The target is a DUF2147 domain-containing protein from Hyphomicrobiales.

Target sequence: MRIAVLTACAALMSTAAVSYAQESADPSGTWLRDDGNARVRIAPCGSNICATNLWIRDTSKGEEAGDRLVMSLKPKSADTLAGTAYDAKRDRTYAITVQVSGKSLLTRGCILGGVLCKDVHWQPAP

Starting minibinder sequence: MSEVKKIIKKALKYEEARDFLGYLYDQDDSGIKAKNLKKFKKALKKELRKFAKEKGNVNFKELFEFIDKVQ

Computed backbone of the complex, before any changes:
């Protein structure tokens, strides 16, 4: 009886499940914001993903190098992560989506229960 | 959308409202989207009232009057 051998082939099922769970969009990298005012590093930080300002061209409105958003993101689709972004400087949490499209990002941050949002495009920093 | 941006610019002149509006709106106003003016006014005033109550000694009277007048 070859039932025991077919049961050993159950490894196919476990490997396939693991593969799907690990494949998601990766927003990590160094990015230039579409207004040209910020270079930002996105990288894992503990169980979260952090966006850290590396460079701010015009600081007159309060953005500074070193400013950091702590994002709690989960896969929404193959190319999109969704969740929250915490801004400790202002003690505010935003709803955020991050879409990874080849060598670019599209982020949408929202407040007021989704009534007010901002879309931002990002390119790889040189 | 110009009316939403006008209200945001006015609100950003109040330090306490800048803390509420946050990082997303400190930059330029490109890429800003709102459901509609009426919903935006209502939501913003509600959240600013809530914030003012929690902080104490915050007065948004002039800002709310401005918001109400924008058409």
């Amino acid at each position: 009886m070859r039932i025991a051998v077919l049961t050993a082939c159950a490894a196919l099922m476990s490997t396939a499940a693991v593969s799907y769970a690990q494949e998601s969009a990766d927003p990590s990298g160094t990015w230039l914001r579409d207004d040209g005012n910020a270079r930002v590093r996105i990288a894992p930080c503990g169980s979260n993903i952090c966006a850290t300002n590396l460079w701010i061209r015009d600081t007159s409105k309060g953005e500074e190098a070193g400013d950091r958003l702590v994002m709690s993101l989960k896969p929404k689709s193959a190319d999109t992560l969704a969740g929250t972004a915490y801004d400790a400087k202002r003690d505010r949490t935003y709803a955020i989506t991050v879409q990874v499209s080849g060598k670019s990002l599209l982020t949408r941050g929202c407040i007021l229960g989704g009534v007010l949002c901002k879309d931002v495009h990002w390119q790889p920093a040189p | 959308m110009s009316e939403v941006k006008k209200i945001i610019k006015k609100a950003l002149k109040y330090e306490e409202a800048r803390d509420f509006l946050g990082y997303l709106y400190d930059q330029d106003d490109s890429g800003i989207k709102a459901k509609n003016l009426k919903k935006f006014k209502k939501a913003l005033k509600k959240e600013l009232r809530k914030f003012a109550k929690e902080k104490g000694n915050v007065n948004f009277k002039e800002l709310f009057e401005f918001i109400d007048k924008v058409q």

All structures and binding effects described here were computed, and none was measured experimentally.

## Variant 1: Two lysines

G31->K replaced a binder loop glycine whose backbone hydrogen-bonded to target D119, and E47->K changed a helix 3 residue resting on target L112. The binder bearing both was predicted to underperform the starting template. K47 still met target L112, but K31 traded the backbone bond for a salt bridge to target D34, possibly a poor exchange.

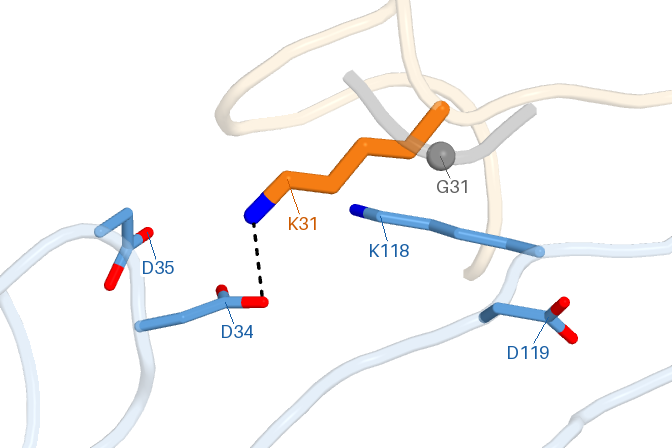
G31->K, with the old side chain in gray, the new in orange, and target D34, D35, K118 and D119 in blue. Only one of the repeated predictions is pictured each time, with dashes for its possible hydrogen bonds; only those that persist from model to model count as bonds in the text.

## Variant 2: Positions 4, 24 and 31

G31->K returned with V4->M and L24->Q. V4 had grazed target L116, while L24 lay against target Y94 and bonded through its backbone to target K118. Modeling suggested that the trio may make the binder far less potent than the template. No reliable pose emerged to explain why.

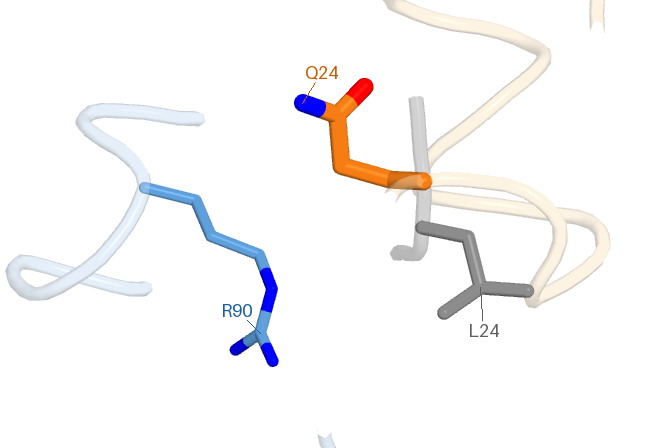
L24->Q near target R90, with the old binder laid onto the new pose.

## Variant 3: Positions 4, 19 and 35

V4->F and D19->P changed helical residues that skimmed the target, V4 at L116 and D19 at R90 and R92. K35->A shortened a lysine that lay against target V115 and shared a backbone bond with it. This variant showed poorer predicted binding. A35 kept the bond but lost the packing, and binder F20, Y23 and Y25 also shed contacts, suggesting a looser fit.

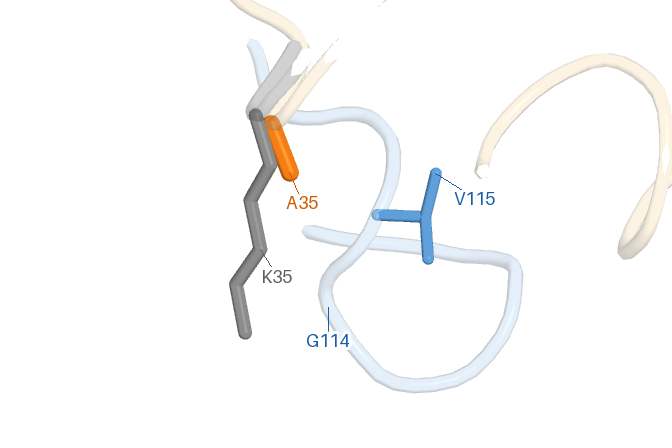
K35->A beside target G114 and V115.

## Variant 4: Positions 25, 28 and 40

Y25->E, D28->H and F40->S came together. Y25 had nestled against target I111, L116, C117 and K118, D28 had a salt bridge to target K118, and F40 covered target L112 and L116. The set is worth noting because it severely impaired predicted binding. The pose was uncertain, but stripping aromatic rings from a hydrophobic surface is a plausible cause.

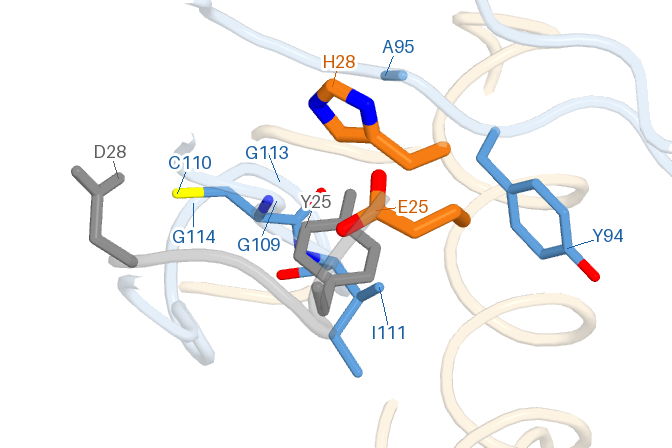
Y25->E and D28->H near target Y94, G109 and I111, with the old binder laid onto the new pose.

## Variant 5: Positions 23 and 31

Y23->F removed the hydroxyl from a tyrosine that hydrogen-bonded to target R33 and touched target E63, L69 and R90. G31->S altered the glycine paired with target D119. The binder bearing both fell far below the template in the predictions. Without a dependable pose, neither substitution could be singled out.

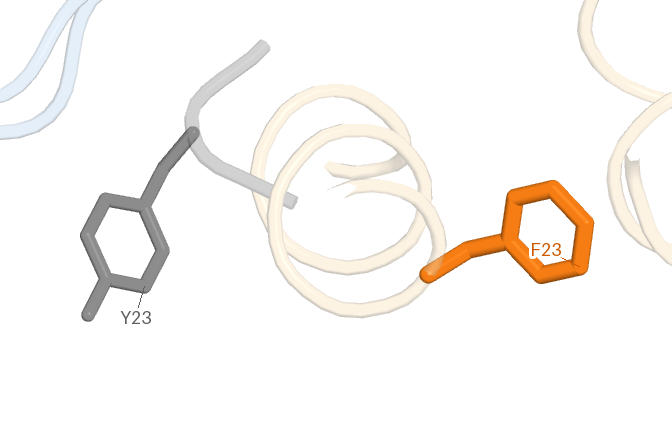
Y23->F, with the old binder laid onto the new pose and no target residue close enough to draw.

## Variant 6: Positions 24 and 32

L24->S shrank the leucine against target Y94, and I32->Y enlarged a strand residue that brushed target L116, C117 and K118. The predictions indicated that this pair may leave the binder much less potent. Lost hydrophobic contact or crowding could be responsible, although the placement was too uncertain to tell.

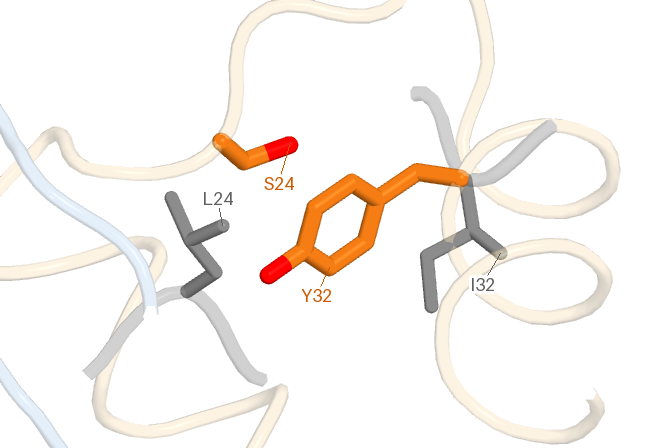
L24->S and I32->Y, with the old binder laid onto the new pose and no target residue close enough to draw.

## Variant 7: Positions 20, 26 and 29

F20->L trimmed a helix 2 residue lying against target R92 and L112. D26->V and D29->L removed loop charges, with D26 just reaching target K61 and D29 lacking a steady partner. This variant showed better predicted binding and became the template.

L20 only grazed the target, and V26 and L29 made no lasting contact. Binder I32 settled against target K118, while binder Y25 left target L116. These contacts did not clearly explain the gain.

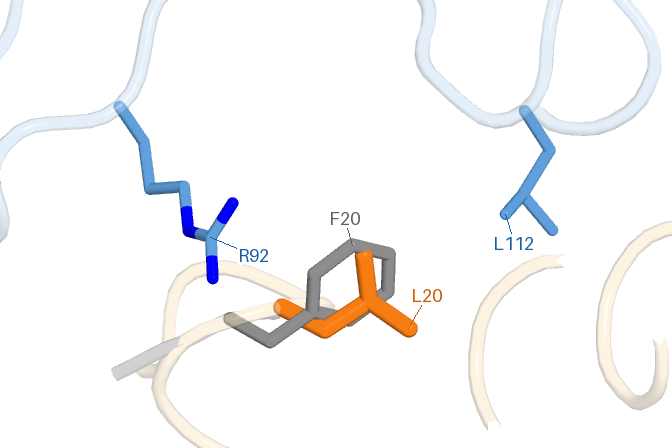
F20->L beside target R92 and L112.

## Variant 8: Positions 21, 23 and 31

L21->M and Y23->K changed residues that, in the new template, lightly touched target I111 and R90, respectively. G31->E put an acid opposite target D119. The combination was notable for sharply weakening predicted binding. No trustworthy pose resulted, though the loop may have had trouble accommodating a side chain at position 31.

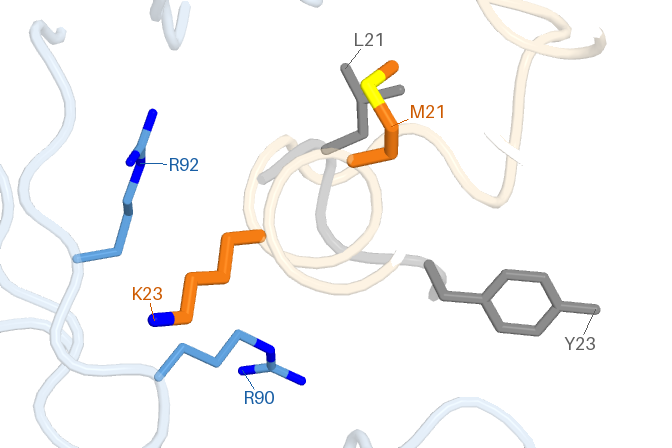
Y23->K and L21->M near target R90 and R92, with the old binder laid onto the new pose.

## Variant 9: Positions 28 and 35

D28->F replaced an aspartate near target D35 whose backbone bonded to target K118, and K35->N replaced the lysine on target V115. The binder bearing them was predicted to trail the template badly. The backbone bonds survived, but N35 no longer packed against target V115, and binder A43 lost target L112 and V115. Weaker packing may have outweighed any relief of repulsion between the aspartates.

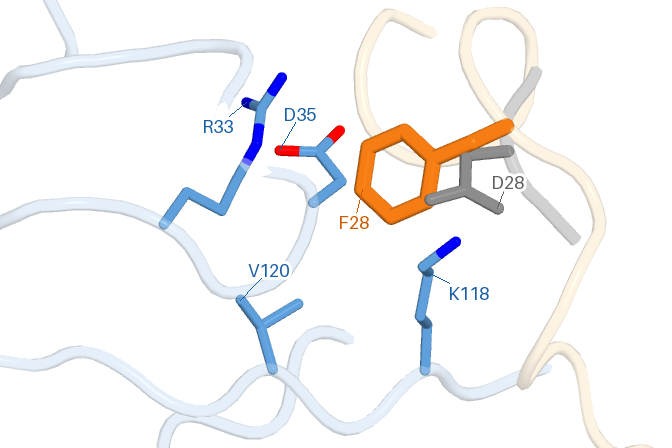
D28->F among target R33, D35, K118 and V120.

## Variant 10: Positions 21, 31 and 51

L21->Y and F51->W enlarged residues at the fringes of target I111 and R92, respectively, while G31->P replaced the glycine bonded to target D119. According to the modeling, these may render the binder far less potent. The pose was unresolved, but proline restricts the backbone and lacks an amide hydrogen, either of which could disturb that pairing.

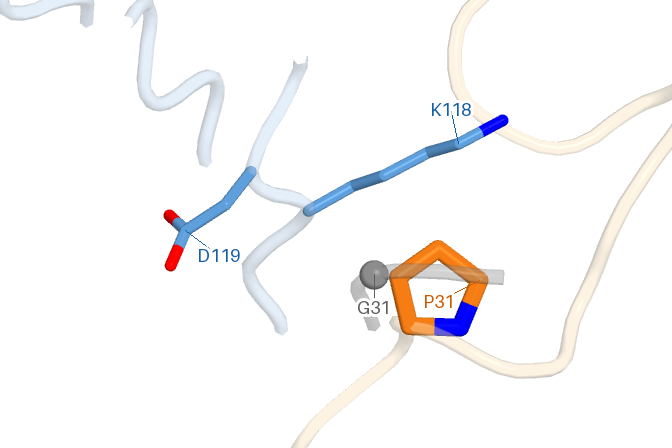
G31->P beside target K118 and D119.

## Variant 11: Positions 32 and 51

I32->R put a positive charge on the residue resting against target K118, and F51->I removed a ring that skimmed target R92. This variant showed much poorer computed binding. R32 reached target L116 and K118, but binder G31 lost its bond to target D119 and binder I8 left target L116. The arginine may have unsettled the strand pairing.

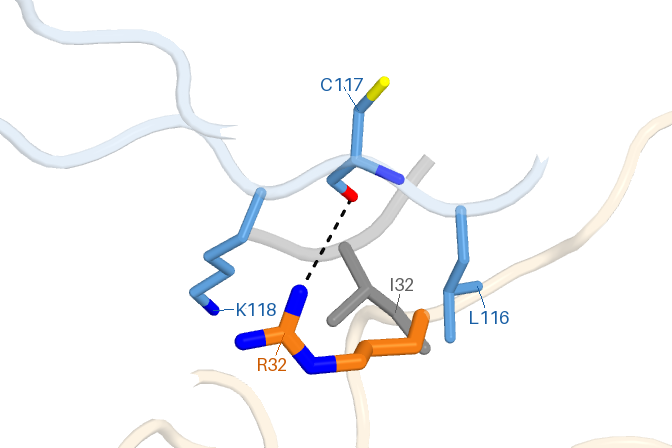
I32->R beside target L116, C117 and K118.

## Variant 12: Positions 21 and 27

L21->R charged a helix 2 residue at the edge of target I111, and Q27->M changed a loop residue leaning on target K61. The pair deserves attention for its large predicted loss of binding. There was no reliable pose to inspect. Since L21 hardly met the target, its role may have been to support the binder's fold.

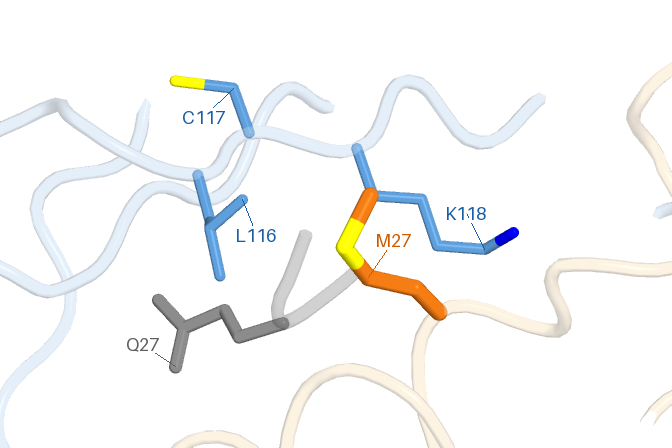
Q27->M near target L116, C117 and K118, with the old binder laid onto the new pose.

## Variant 13: Positions 24, 33 and 35

Next came L24->T, K33->Y and K35->D. L24 had brushed target K118, K33 had a backbone bond to target C117 and a salt bridge to target D119, and K35 lay along target V115. The resulting binder was predicted to underperform the template by a wide margin. Its placement was uncertain, leaving the cause open.

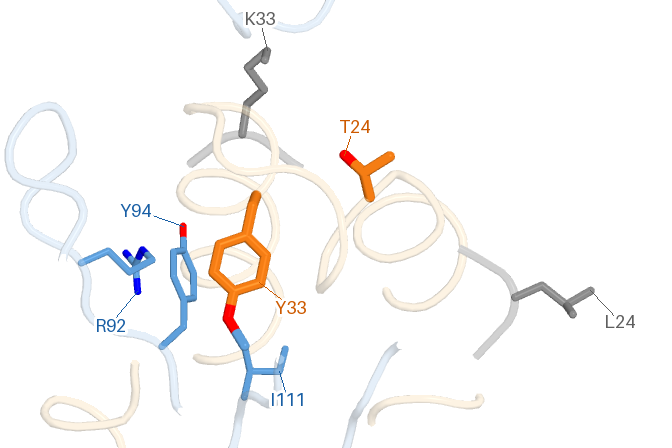
K33->Y and L24->T near target R92, Y94 and I111, with the old binder laid onto the new pose.

## Variant 14: Positions 24, 34 and 44

L24->Q returned with A34->I and L44->M. L24 had grazed target K118, A34 had skimmed target V115 and L116, and L44 rested on target L112. The calculations suggested that together they may greatly reduce potency. Q24 gained a backbone bond to target K118 and M44 kept its contact, but binder K35 and A43 lost target V115 and L112, respectively. The bulkier I34 may have displaced its neighbors.

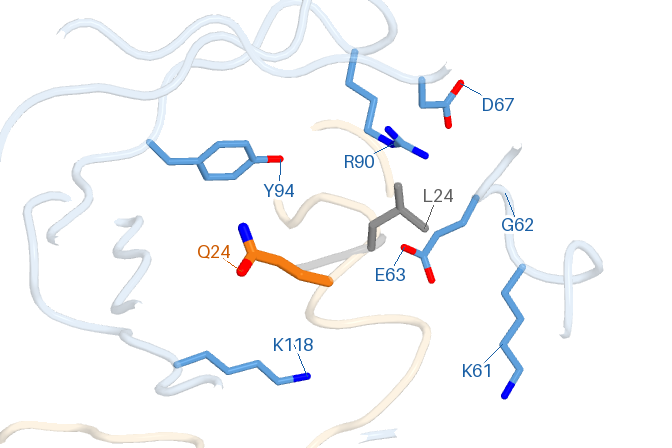
L24->Q among target K61, E63, R90, Y94 and K118.

## Variant 15: Positions 30 and 51

S30->N lengthened a loop residue just within reach of target K118, and F51->I again changed the ring near target R92. This variant showed better predicted binding, and both substitutions entered the template. N30 formed a backbone hydrogen bond to target K118, binder L20 settled onto target R92 and L112, and I51 stayed peripheral. The new bond may have helped, but neither substitution was tried alone.

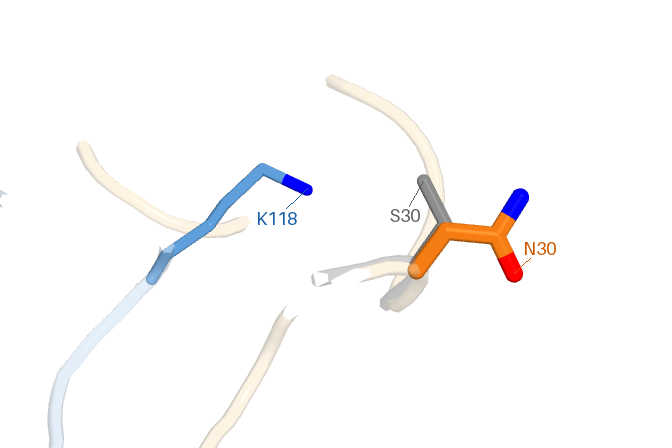
S30->N beside target K118.

## Variant 16: Positions 23 and 51

Y23->F changed a tyrosine that now lay against target Y94 and hydrogen-bonded to it, while I51->F restored the ring near target R92. The pair is worth a look because it improved predicted binding, becoming the next template.

F23 tucked against target Y94, G109, I111 and K118. Binder L44 gained target L112, and binder E54 formed a salt bridge with target R92, which F51 only brushed. Losing the hydroxyl may have let ring 23 sit deeper, although the credit cannot be separated from I51->F. Its different fate in variant 5 could reflect G31->S or the earlier template.

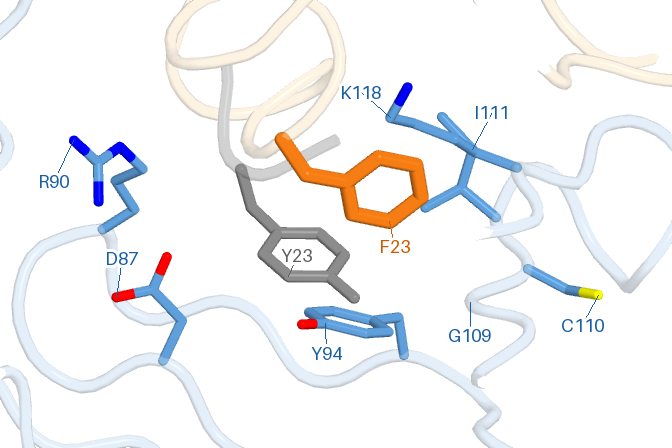
Y23->F among target Y94, G109, I111 and K118.

## Variant 17: Positions 19, 26 and 35

D19->P, V26->S and K35->P changed residues resting on target R90, E63 and V115, respectively. The binder bearing them was predicted to perform about like the template, which was retained. S26 hydrogen-bonded to target R90 and the backbone of target K61. P35 still touched target V115 but lost the backbone bond, and binder E54 lost its salt bridge. Gains and losses may have canceled out.

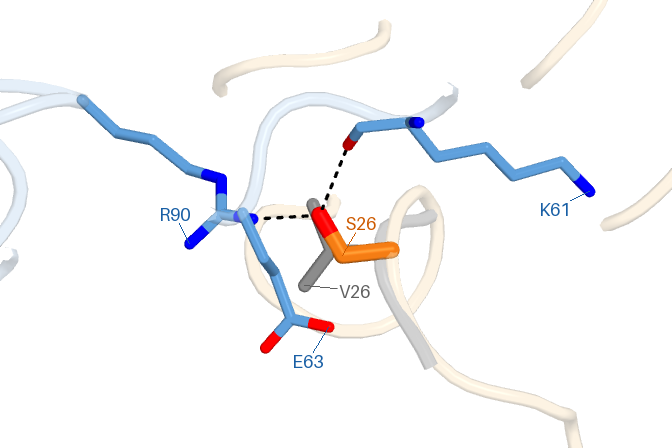
V26->S beside target K61, E63 and R90.

## Variant 18: Positions 21, 23 and 51

L21->H and F51->D made polar the residues bordering target I111 and R92, respectively, while F23->Y returned a hydroxyl to the ring against target Y94, G109, I111 and K118. Modeling indicated that these may make the binder far less potent. Y23 kept only target Y94 and K118, and H21 and D51 had no steady target partners. A shallower ring and a destabilized binder core are both possible reasons.

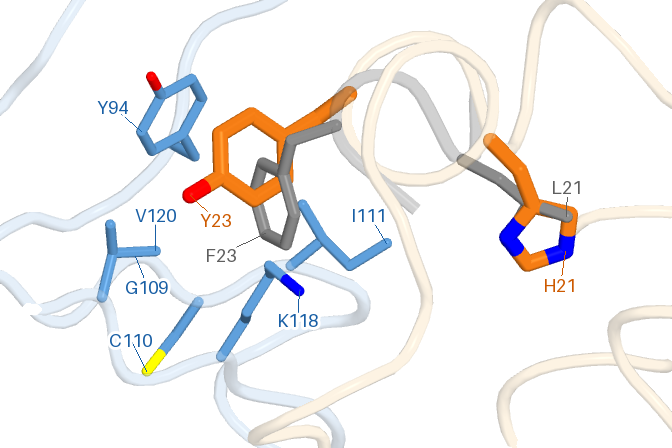
F23->Y and L21->H near target Y94, G109, I111 and K118.

## Variant 19: Two glutamates

F23->E replaced that same ring, and L24->E replaced a leucine now lying against target L116 and K118. This variant showed much poorer predicted binding. E23 made no stable contact, while E24 turned toward target E63 and formed a salt bridge with target R90. That bridge apparently could not replace the lost hydrophobic packing.

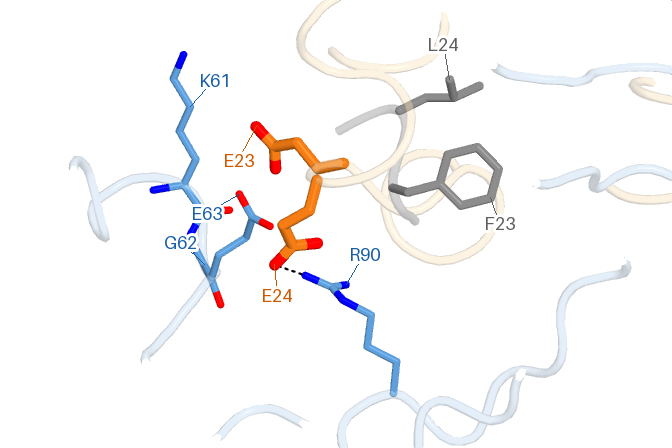
F23->E and L24->E near target K61, E63 and R90, with the old binder laid onto the new pose.

## What the target wants

The best design was variant 16, predicted to bind far better than the start. It carried F20->L, Y23->F, D26->V, D29->L and S30->N, with position 51 back to phenylalanine, and its interface was modeled with confidence.

Final sequence: MSEVKKIIKKALKYEEARDLLGFLYVQDLNGIKAKNLKKFKKALKKELRKFAKEKGNVNFKELFEFIDKVQ

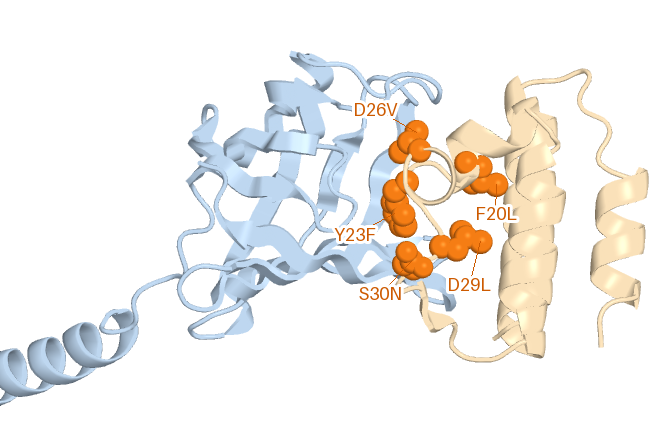
The final complex, with the target in pale blue, the binder in pale orange and side chains that differ from the start as orange spheres.

Because substitutions always came in groups, preferences at single positions are inferences. The predictions favor a binder that pairs its backbone with the target strand from V115 to D119, here through binder G31, K33 and K35. Glycine looks safest at position 31, since every variant replacing it fared worse, whereas the backbone bond at position 35 was dispensable in one combination. Target K118 is a focal point, held by the backbones of binder D28 and N30, a salt bridge from D28 and packing from I32.

The predictions also favor hydrophobic side chains around that strand. Phenylalanine at binder position 23 suits the patch formed by target Y94, G109 and I111, and leucine at position 24 suits target L116 and K118. Binder I8, F40, A43 and L44 together cover target L112, V115 and L116, while binder L21 and F51 may support the fold.

The changes to avoid, by these predictions, are charges at binder position 23, polar residues at 21, 24, 40 or 51, and larger side chains at 32 or 34. New salt bridges at the rim did not rescue variants that gave up central packing or the backbone pairing at position 31.